The target is a bacterial antibiotic biosynthesis monooxygenase.

Target sequence: MLGREEEGILMFVVVAKIKAKAGKGDELAEVFKRLVDYVTENEADTLTYICSRSSKNPDEFVFFERYVNEKAFQDHTSSQQFIEMAAAMQGMVEGPVEMDTYQEIAGKF

Starting nanobody, numbered sequentially along its chain: EVQLVESGGGVVQPGGSLRLSCVASRITDPILGMAWYRQTPGNQRDWLATIFINGFKLYADSVKGRFTVSRDNAKNTVYLQMNSLRPEDTALYYCRDSSGKYWGQGTLVTVSS

Predicted complex (target, then binder):
């Protein structure tokens, strides 16, 4: 990897927030863990994929996602495993999945 | 700043259908999806359905099977097809972008005989 590329590369960042229906938090957490395992083993261009559960509300989750570019995000959301996770969520969520995008400007890894 | 405009509301008899539209303009940020909500007087806005840019759809249990969300990416428009309407579907209907930053003004749907 050229040092200039590393200095000029802008990672595509997504933050997604999901709220489970009351009583579905643990079940939804297991769905998310399986998705994270799949991403870890299979998506080289997904650089960071962290699912966190709110310490104050166990039904609330946030994903922090870093992709080499927007195409990598599009490939992730088109994968069979993502589609299966999305279908599994249908009965477990208490609202829309809130998502926004960001450009990475700095980080410690 | 993104502007969202709903349209297609009106008066319909029980059992009828309506199609609502939400048009996005002045797009300064990526829009990954759109959600529909409704509100009755004195209550919070209730989420109904979401459609994402990749075509994935999510529905609240209260409307699953009766309402269908769809999109036309070329027109920056999302639709809510509402079938088998009931008097309890009477509400002000809003769209909201997936980041949660932008709301439309609302379009009124009245279901009465």
């Amino acid at each position: 990897m050229l040092g200039r590329e590393e200095e000029g590369i802008l990672m595509f960042v997504v933050v997604a927030k999901i709220k489970a229906k009351a009583g579905k938090g643990d079940e939804l957490a297991e769905v998310f863990k399986r998705l994270v395992d799949y991403v870890t083993e299979n998506e080289a261009d997904t650089l960071t994929y962290i699912c966190s559960r709110s310490s104050k509300n166990p039904d609330e989750f946030v994903f922090f996602e870093r992709y080499v570019n927007e195409k990598a995000f599009q490939d992730h959301t088109s994968s069979q495993q993502f589609i299966e996770m999305a279908a599994a969520m249908q009965g477990m969520v208490e609202g829309p999945v809130e998502m926004d995008t960001y450009q990475e400007i700095a980080g410690k890894f | 700043e993104v502007q969202l405009v709903e349209s297609g509301g009106g008066v319909v008899q029980p059992g009828g259908s309506l199609r609502l539209s939400c048009v996005a303009s002045r797009i300064t940020d990526p829009i990954l999806g759109m959600a529909w909500y409704r509100q009755t007087p004195g209550n919070q806005r209730d989420w109904l359905a979401t459609i994402f840019i990749n075509g994935f759809k999510l529905y609240a249990d209260s409307v699953k099977g009766r309402f269908t969300v769809s999109r036309d990416n070329a027109k920056n428009t999302v639709y809510l097809q509402m079938n088998s309407l009931r008097p309890e579907d009477t509400a002000l209907y809003y769209c909201r972008d997936s980041s949660g930053k932008y709301w439309g003004q609302g379009t009124l749907v009245t279901v009465s005989s």

All structures and outcomes here are computed predictions, plausible but untested by experiment.

Step 1. How does the binder fare with threonine in place of Leu58 and tyrosine in place of Lys101?

Prediction: It comes out far behind the parent, meaning the best design so far, here the starting nanobody. Leu58 in CDR2 rests against target Gln90 and Val93, and Lys101 in CDR3 forms a salt bridge with target Asp100. With both replaced, the binder cannot be placed reliably.

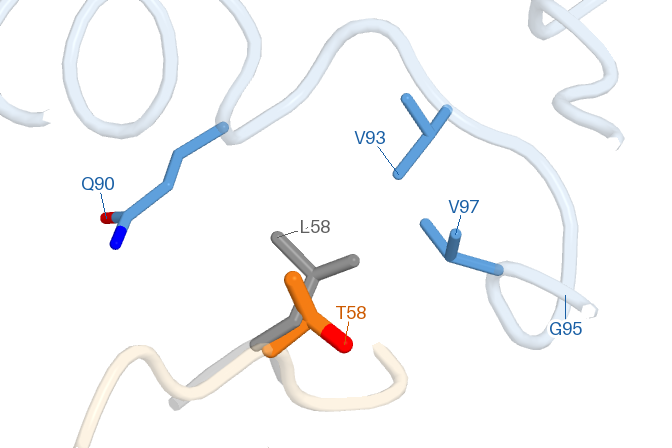
Threonine (orange) in place of Leu58 (gray), with target Gln90, Val93 and Val97 (blue). The close-ups each come from a single predicted structure, whose polar contacts are dashed; some don't hold up in repeat predictions, and the text doesn't count them.

Step 2. What follows from proline in place of Leu58 and aspartate in place of Tyr59?

Prediction: The modelled interaction gets much weaker, with no dependable binding arrangement. The parent has Leu58's packing and a backbone hydrogen bond from Tyr59 to target Gln90. Proline may distort the strand that presents both.

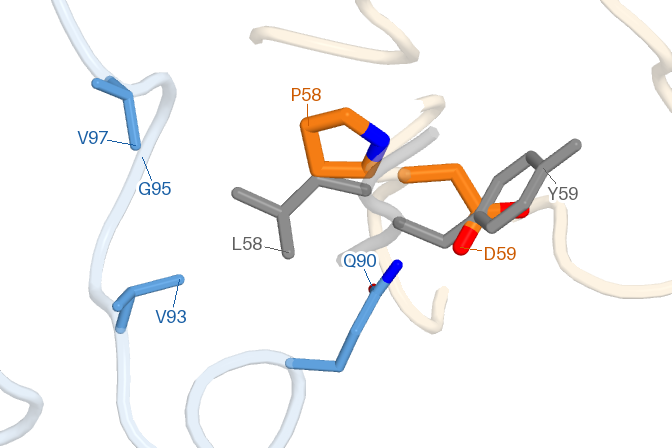
Proline in place of Leu58 and aspartate in place of Tyr59, near target Gln90 and Val93.

Step 3. What about valine in place of Phe56, glutamine in place of Leu58 and tryptophan in place of Ser99?

Prediction: The set is strongly deleterious, leaving the binder's position uncertain. It alters CDR2 residues that touch target Ala86, Gln90 and Val93, and a CDR3 serine whose backbone pairs with that of target Met99. Any of the three could be responsible.

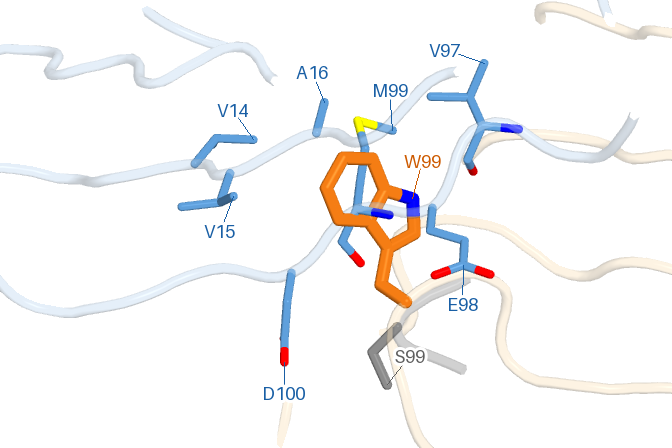
Tryptophan in place of Ser99, overlaid on the parent's pose, near target Glu98, Met99 and Asp100.

Step 4. How do tyrosine in place of Leu32 and histidine in place of Ser99 compare with the parent?

Prediction: They are inferior by the score. Tyr32 in CDR1 keeps leucine's contacts with target Phe73, Met99 and Thr101 and adds a hydrogen bond to Glu70, while His99 bonds to target Asp100. However, both backbone hydrogen bonds to target Met99 vanish, as does binder Arg96's salt bridge to target Glu98. These losses seem to outweigh the gains.

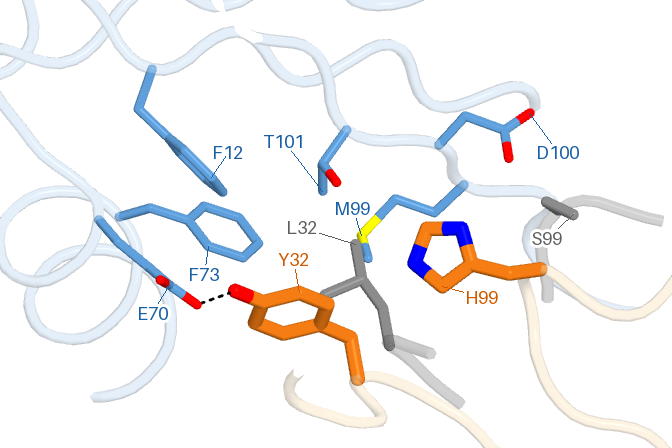
Tyrosine in place of Leu32 and histidine in place of Ser99, with target Glu70, Met99 and Asp100.

Step 5. What happens with asparagine in place of Arg96 and phenylalanine in place of Ser98?

Prediction: This CDR3 variant falls far behind. Short, uncharged asparagine loses the salt bridge to target Glu98. Phe98 keeps its backbone bond to target Met99 and leans against that residue, but neighbouring binder Ser99 loses its hold on target Met99 and Asp100.

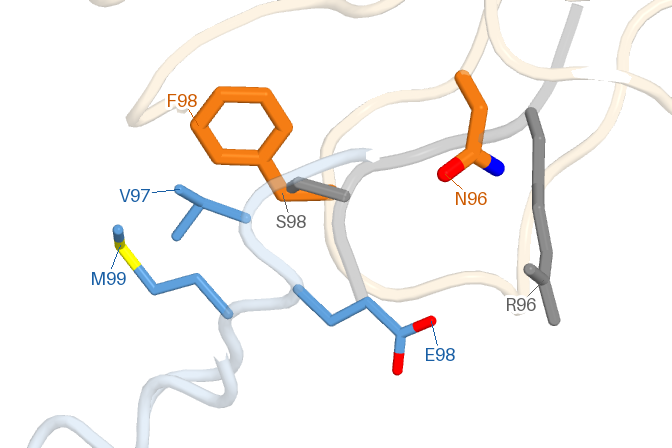
Asparagine in place of Arg96 and phenylalanine in place of Ser98, beside target Glu98 and Met99.

Step 6. What is the effect of serine in place of Phe52 and leucine in place of Tyr59?

Prediction: The modelled interaction gets weaker. The Phe52 ring in CDR2 covers target Val97 and Met99, nonpolar side chains that serine is probably too small to reach. Leu59 only grazes target Gln90, without the former backbone hydrogen bond.

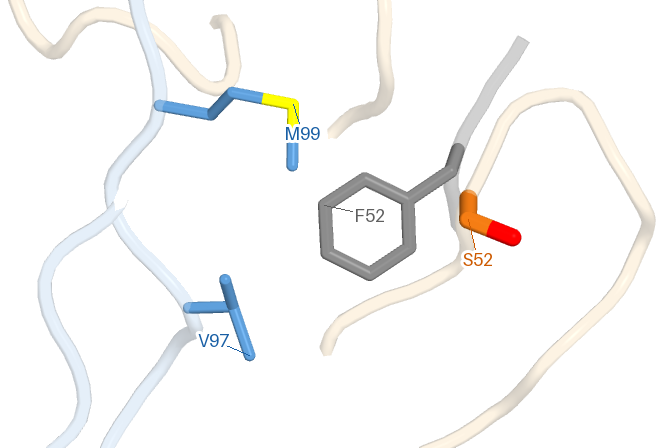
Serine in place of Phe52, with target Val97 and Met99.

Step 7. Where do arginine in place of Pro30 and phenylalanine in place of Ile53 leave the design?

Prediction: About level with the parent. Pro30 in CDR1 hardly reaches target Thr101, whereas arginine lies against target Phe12 and Thr101 and forms a salt bridge with Glu70. Binder Asn54 loses its hydrogen bond to target Thr77, possibly offsetting this. Position 53 makes no lasting contact either way.

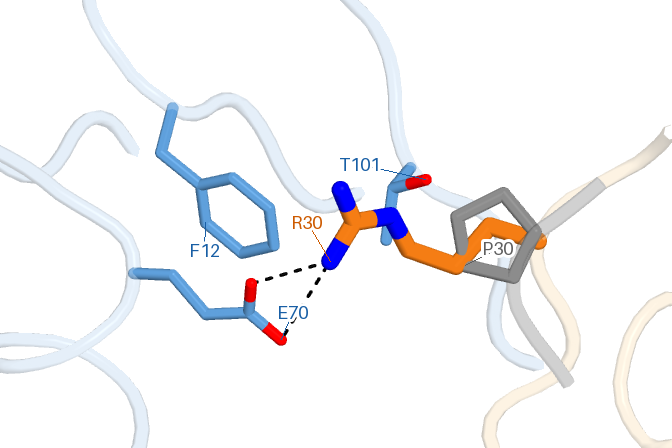
Arginine in place of Pro30, with target Phe12, Glu70 and Thr101.

Step 8. What comes of serine in place of Pro30, asparagine in place of Ser99 and lysine in place of Gly100?

Prediction: The result is far inferior by the score. Asn99 lacks serine's backbone bond to target Met99, and the salt bridge to target Glu98 disappears, along with some packing by binder Leu32 and Phe52. Little compensates: Ser30 merely brushes target Glu70, and Lys100, like glycine, has no steady partner.

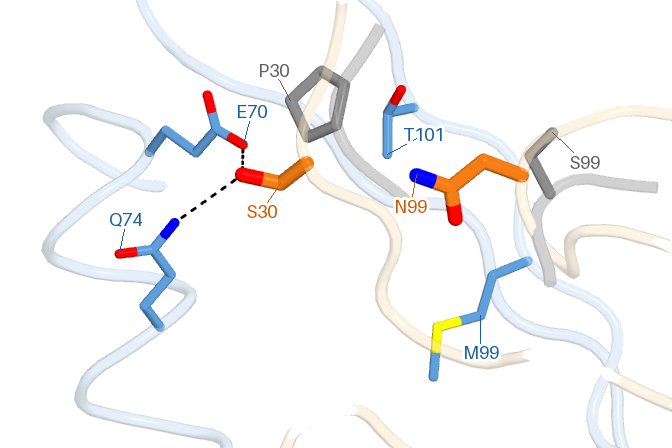
Asparagine in place of Ser99 and serine in place of Pro30, with the parent overlaid on the new pose, near target Glu70 and Met99.

Step 9. How does the binder respond to tyrosine in place of Asp29 and serine in place of Ile53?

Prediction: The replacements are essentially neutral. Neither position, in CDR1 and CDR2 respectively, holds a contact with the target before or after, which probably explains the tolerance.

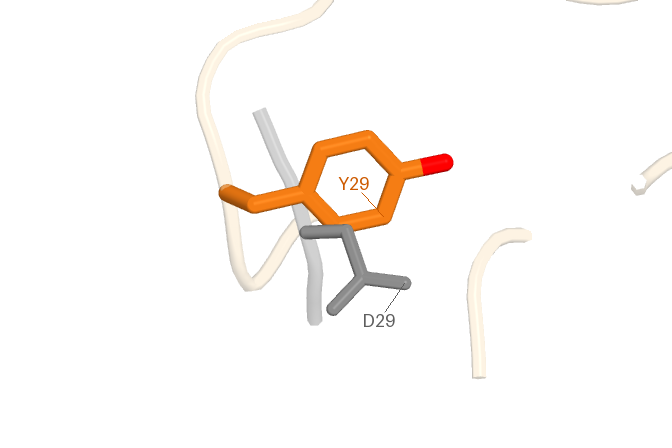
Tyrosine in place of Asp29, with no target residue near enough to draw.

Step 10. What do aspartate in place of Leu32 and methionine in place of Phe56 do?

Prediction: The design comes out behind. Asp32 still touches target Met99 but gives up Phe73 and Thr101, and its charge may suit this largely nonpolar patch poorly. Met56 keeps the contact with target Ala86 and adds Phe82, so the two replacements may pull in opposite directions.

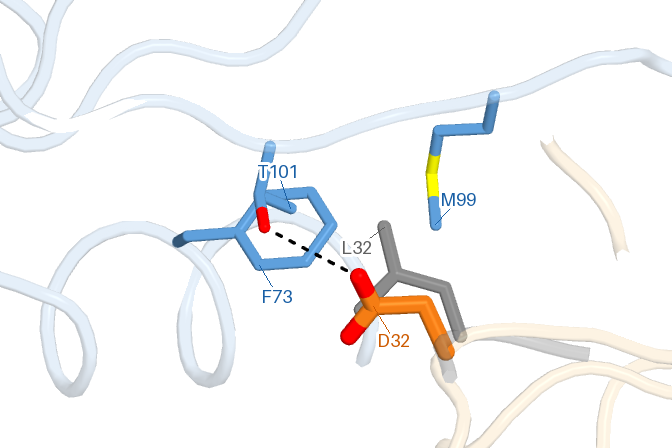
Aspartate in place of Leu32, with target Phe73, Met99 and Thr101.

Step 11. What about isoleucine in place of Thr50, isoleucine in place of Phe52 and aspartate in place of Ser98?

Prediction: The modelled interaction gets much weaker, and no convincing complex emerges. In the parent, Thr50 skims target Pro96, Phe52 covers target Val97 and Met99, and Ser98 pairs with the Met99 backbone. Losing the ring could hurt, as could adding negative charge near target Glu98 and Asp100.

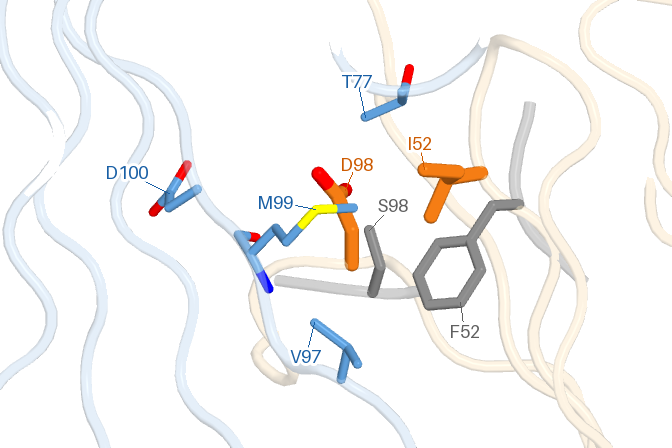
Aspartate in place of Ser98 and isoleucine in place of Phe52, with target Val97, Met99 and Asp100.

Step 12. How do tyrosine in place of Leu32 and phenylalanine in place of Asn54 fare?

Prediction: The pair comes out ahead and becomes the parent. Position 54 in CDR2 trades a hydrogen bond to the target Thr77 backbone for packing against Phe73, Thr77, Phe82 and Met99, a mostly hydrophobic cluster that plausibly welcomes a ring. Tyr32 bonds to target Glu70 and stays against Met99 and Thr101. Their separate contributions are unknown.

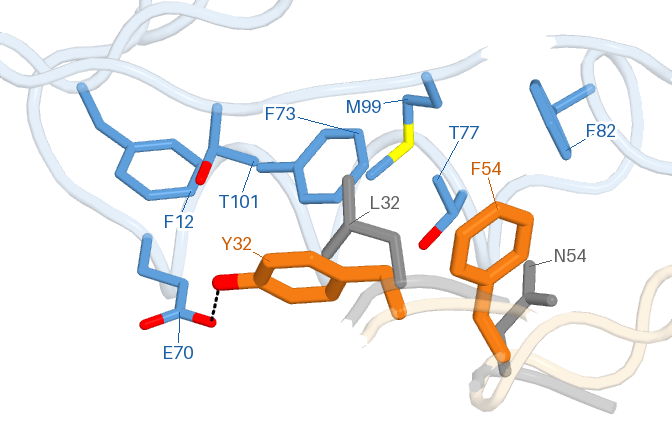
Tyrosine in place of Leu32 and phenylalanine in place of Asn54, with target Glu70, Phe73, Thr77 and Phe82.

Step 13. What happens with methionine in place of Phe56 and threonine in place of Lys57?

Prediction: This is superior by the score, and both replacements carry forward. Phe56 touches target Ala86, Met89 and Val97, whereas flexible methionine meets Phe82, Ala86 and Met89, perhaps fitting the helical surface better. Binder Leu58 picks up target Val97. Position 57 barely reaches target Gln90 in either form.

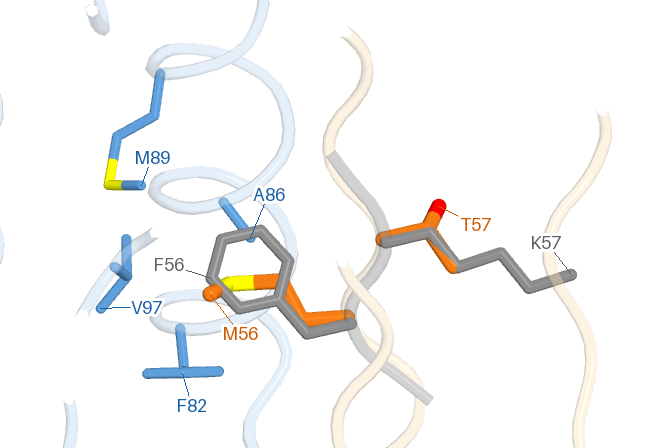
Methionine in place of Phe56 and threonine in place of Lys57, with target Phe82, Ala86 and Met89.

Step 14. What follows from glutamine in place of Tyr32, phenylalanine in place of Leu58 and threonine in place of Tyr59?

Prediction: The combination is deleterious. Gln32 loses target Glu70 and Phe73, while Phe58 retains leucine's partners, target Met89, Val93 and Val97. Target Gln90 loses its contacts with binder position 59 and Lys64, although it gains a hydrogen bond from the backbone of binder Thr57.

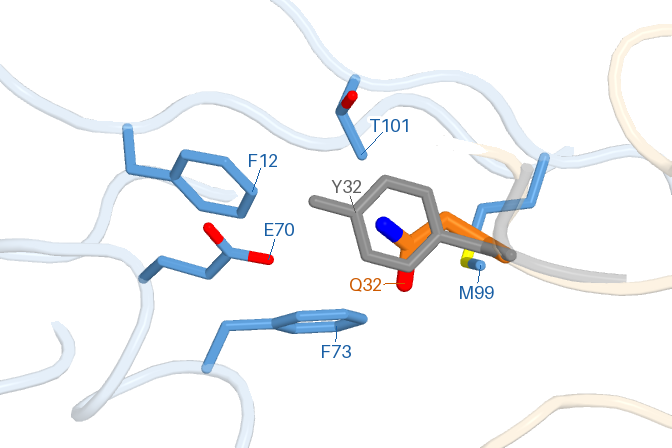
Glutamine in place of Tyr32, with target Glu70, Phe73, Met99 and Thr101.

Step 15. Where do serine in place of Tyr32 and phenylalanine in place of Met56 leave the binder?

Prediction: Far behind the parent. Serine only grazes target Met99, giving up tyrosine's bond to Glu70 and its packing against Phe73 and Thr101. Phe56 keeps target Ala86 and Met89 but misses Phe82. Thinner coverage of both patches is the likely cause.

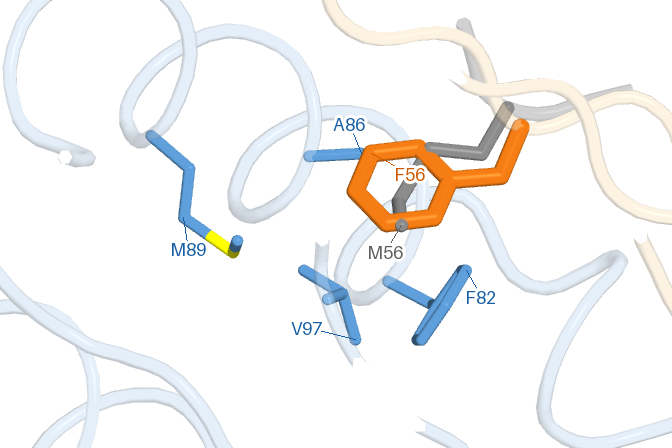
Phenylalanine in place of Met56, with target Phe82, Ala86 and Met89.

Step 16. What is the effect of leucine in place of Tyr32, tyrosine in place of Phe52 and threonine in place of Ser98?

Prediction: The modelled interaction gets stronger, making this the new parent. Tyr52 preserves the ring's packing against target Val97 and Met99 and adds a hydrogen bond to the Val97 backbone, presumably through its hydroxyl. Leu32 gives up target Glu70 and Phe73 but rests against Met99, Asp100 and Thr101. Thr98 keeps the backbone pairing with target Met99, and binder Arg96 regains its salt bridge. No single replacement can be credited.

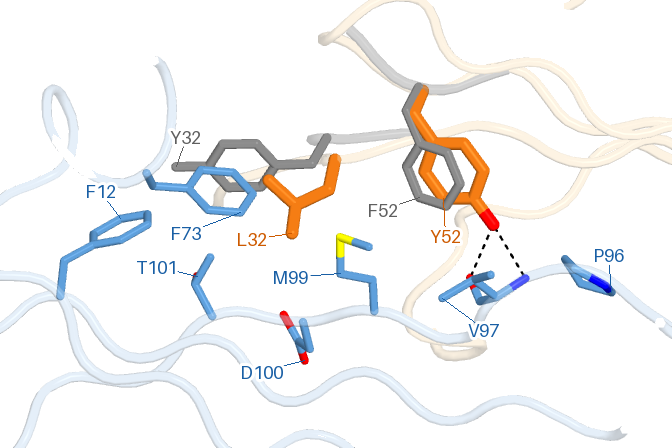
Leucine in place of Tyr32 and tyrosine in place of Phe52, with target Val97, Met99, Asp100 and Thr101.

Step 17. How do isoleucine in place of Phe54 and lysine in place of Ser99 compare with the parent?

Prediction: They are far inferior by the score. Ile54 keeps target Phe73, Thr77 and Phe82 but falls short of Met99. Lys99 gains a salt bridge to target Asp100 yet loses the backbone bond to Met99. Packing against target Pro96 and Met89 also thins, suggesting a wider disturbance.

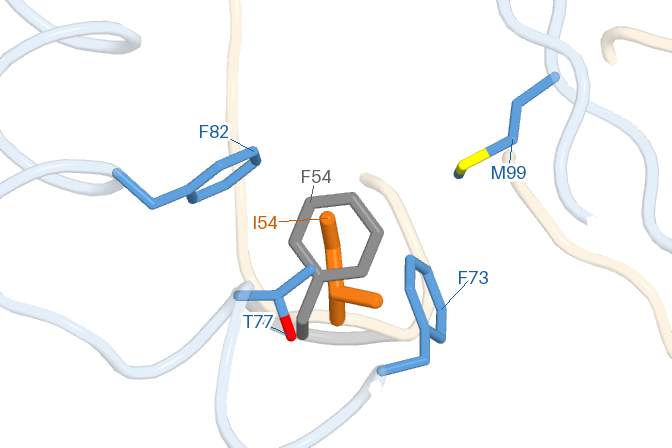
Isoleucine in place of Phe54, with target Phe73, Thr77, Phe82 and Met99.

Step 18. What comes of alanine in place of Leu32 and threonine in place of Leu58?

Prediction: The pair is strongly deleterious, and the binder has no reliable placement. Leu32 covers target Met99, Asp100 and Thr101, and Leu58 covers target Met89, Gln90 and Val93. Shortening both probably removes support from two separate parts of the interface.

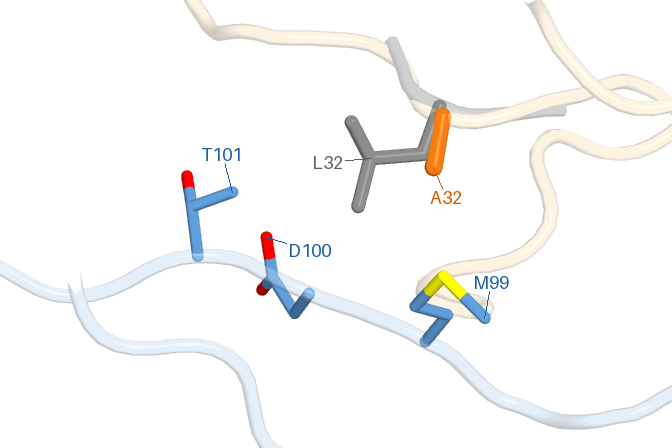
Alanine in place of Leu32, overlaid on the parent's pose, with target Met99, Asp100 and Thr101.

The best design overall comes from step 16 and is far ahead of the start in the prediction. It carries tyrosine in place of Phe52, phenylalanine in place of Asn54, methionine in place of Phe56, threonine in place of Lys57 and threonine in place of Ser98.

Final sequence: EVQLVESGGGVVQPGGSLRLSCVASRITDPILGMAWYRQTPGNQRDWLATIYIFGMTLYADSVKGRFTVSRDNAKNTVYLQMNSLRPEDTALYYCRDTSGKYWGQGTLVTVSS

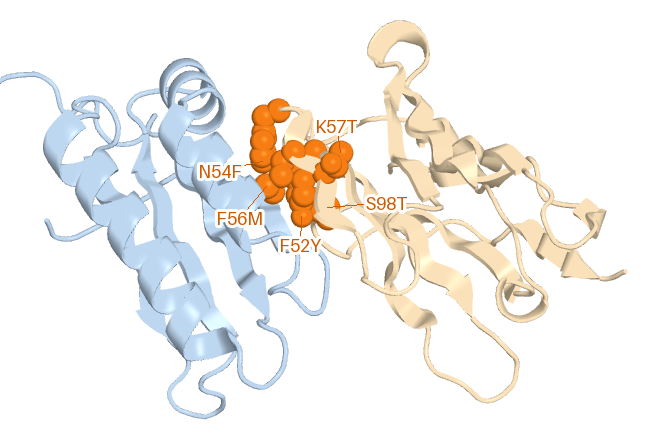
The final complex, with the target pale blue, the binder pale orange and side chains that differ from the start as orange spheres.

Because every step combines replacements, preferences at single positions are inferences. The predictions favor a largely hydrophobic CDR2: tyrosine at 52 against target Val97 and Met99, phenylalanine at 54 among target Phe73, Phe82 and Met99, methionine at 56 along target Phe82, Ala86 and Met89, and leucine at 58 beside target Val93. At binder position 32 they favor leucine or tyrosine over target Met99 and Thr101.

In CDR3 they favor serine or threonine at 98 and serine at 99, pairing with the target Met99 backbone, and arginine at 96 facing target Glu98. The best design also keeps binder Tyr37 and Trp47 against target Pro96, Tyr59 bonded to target Gln90, and Asp61 paired with target Lys21.

The predictions disfavor designs with larger residues at binder position 99, even when these add polar bonds, and those that remove the ring at 52 or 54, put a polar residue or proline at 58, or put a small or strongly polar residue at 32.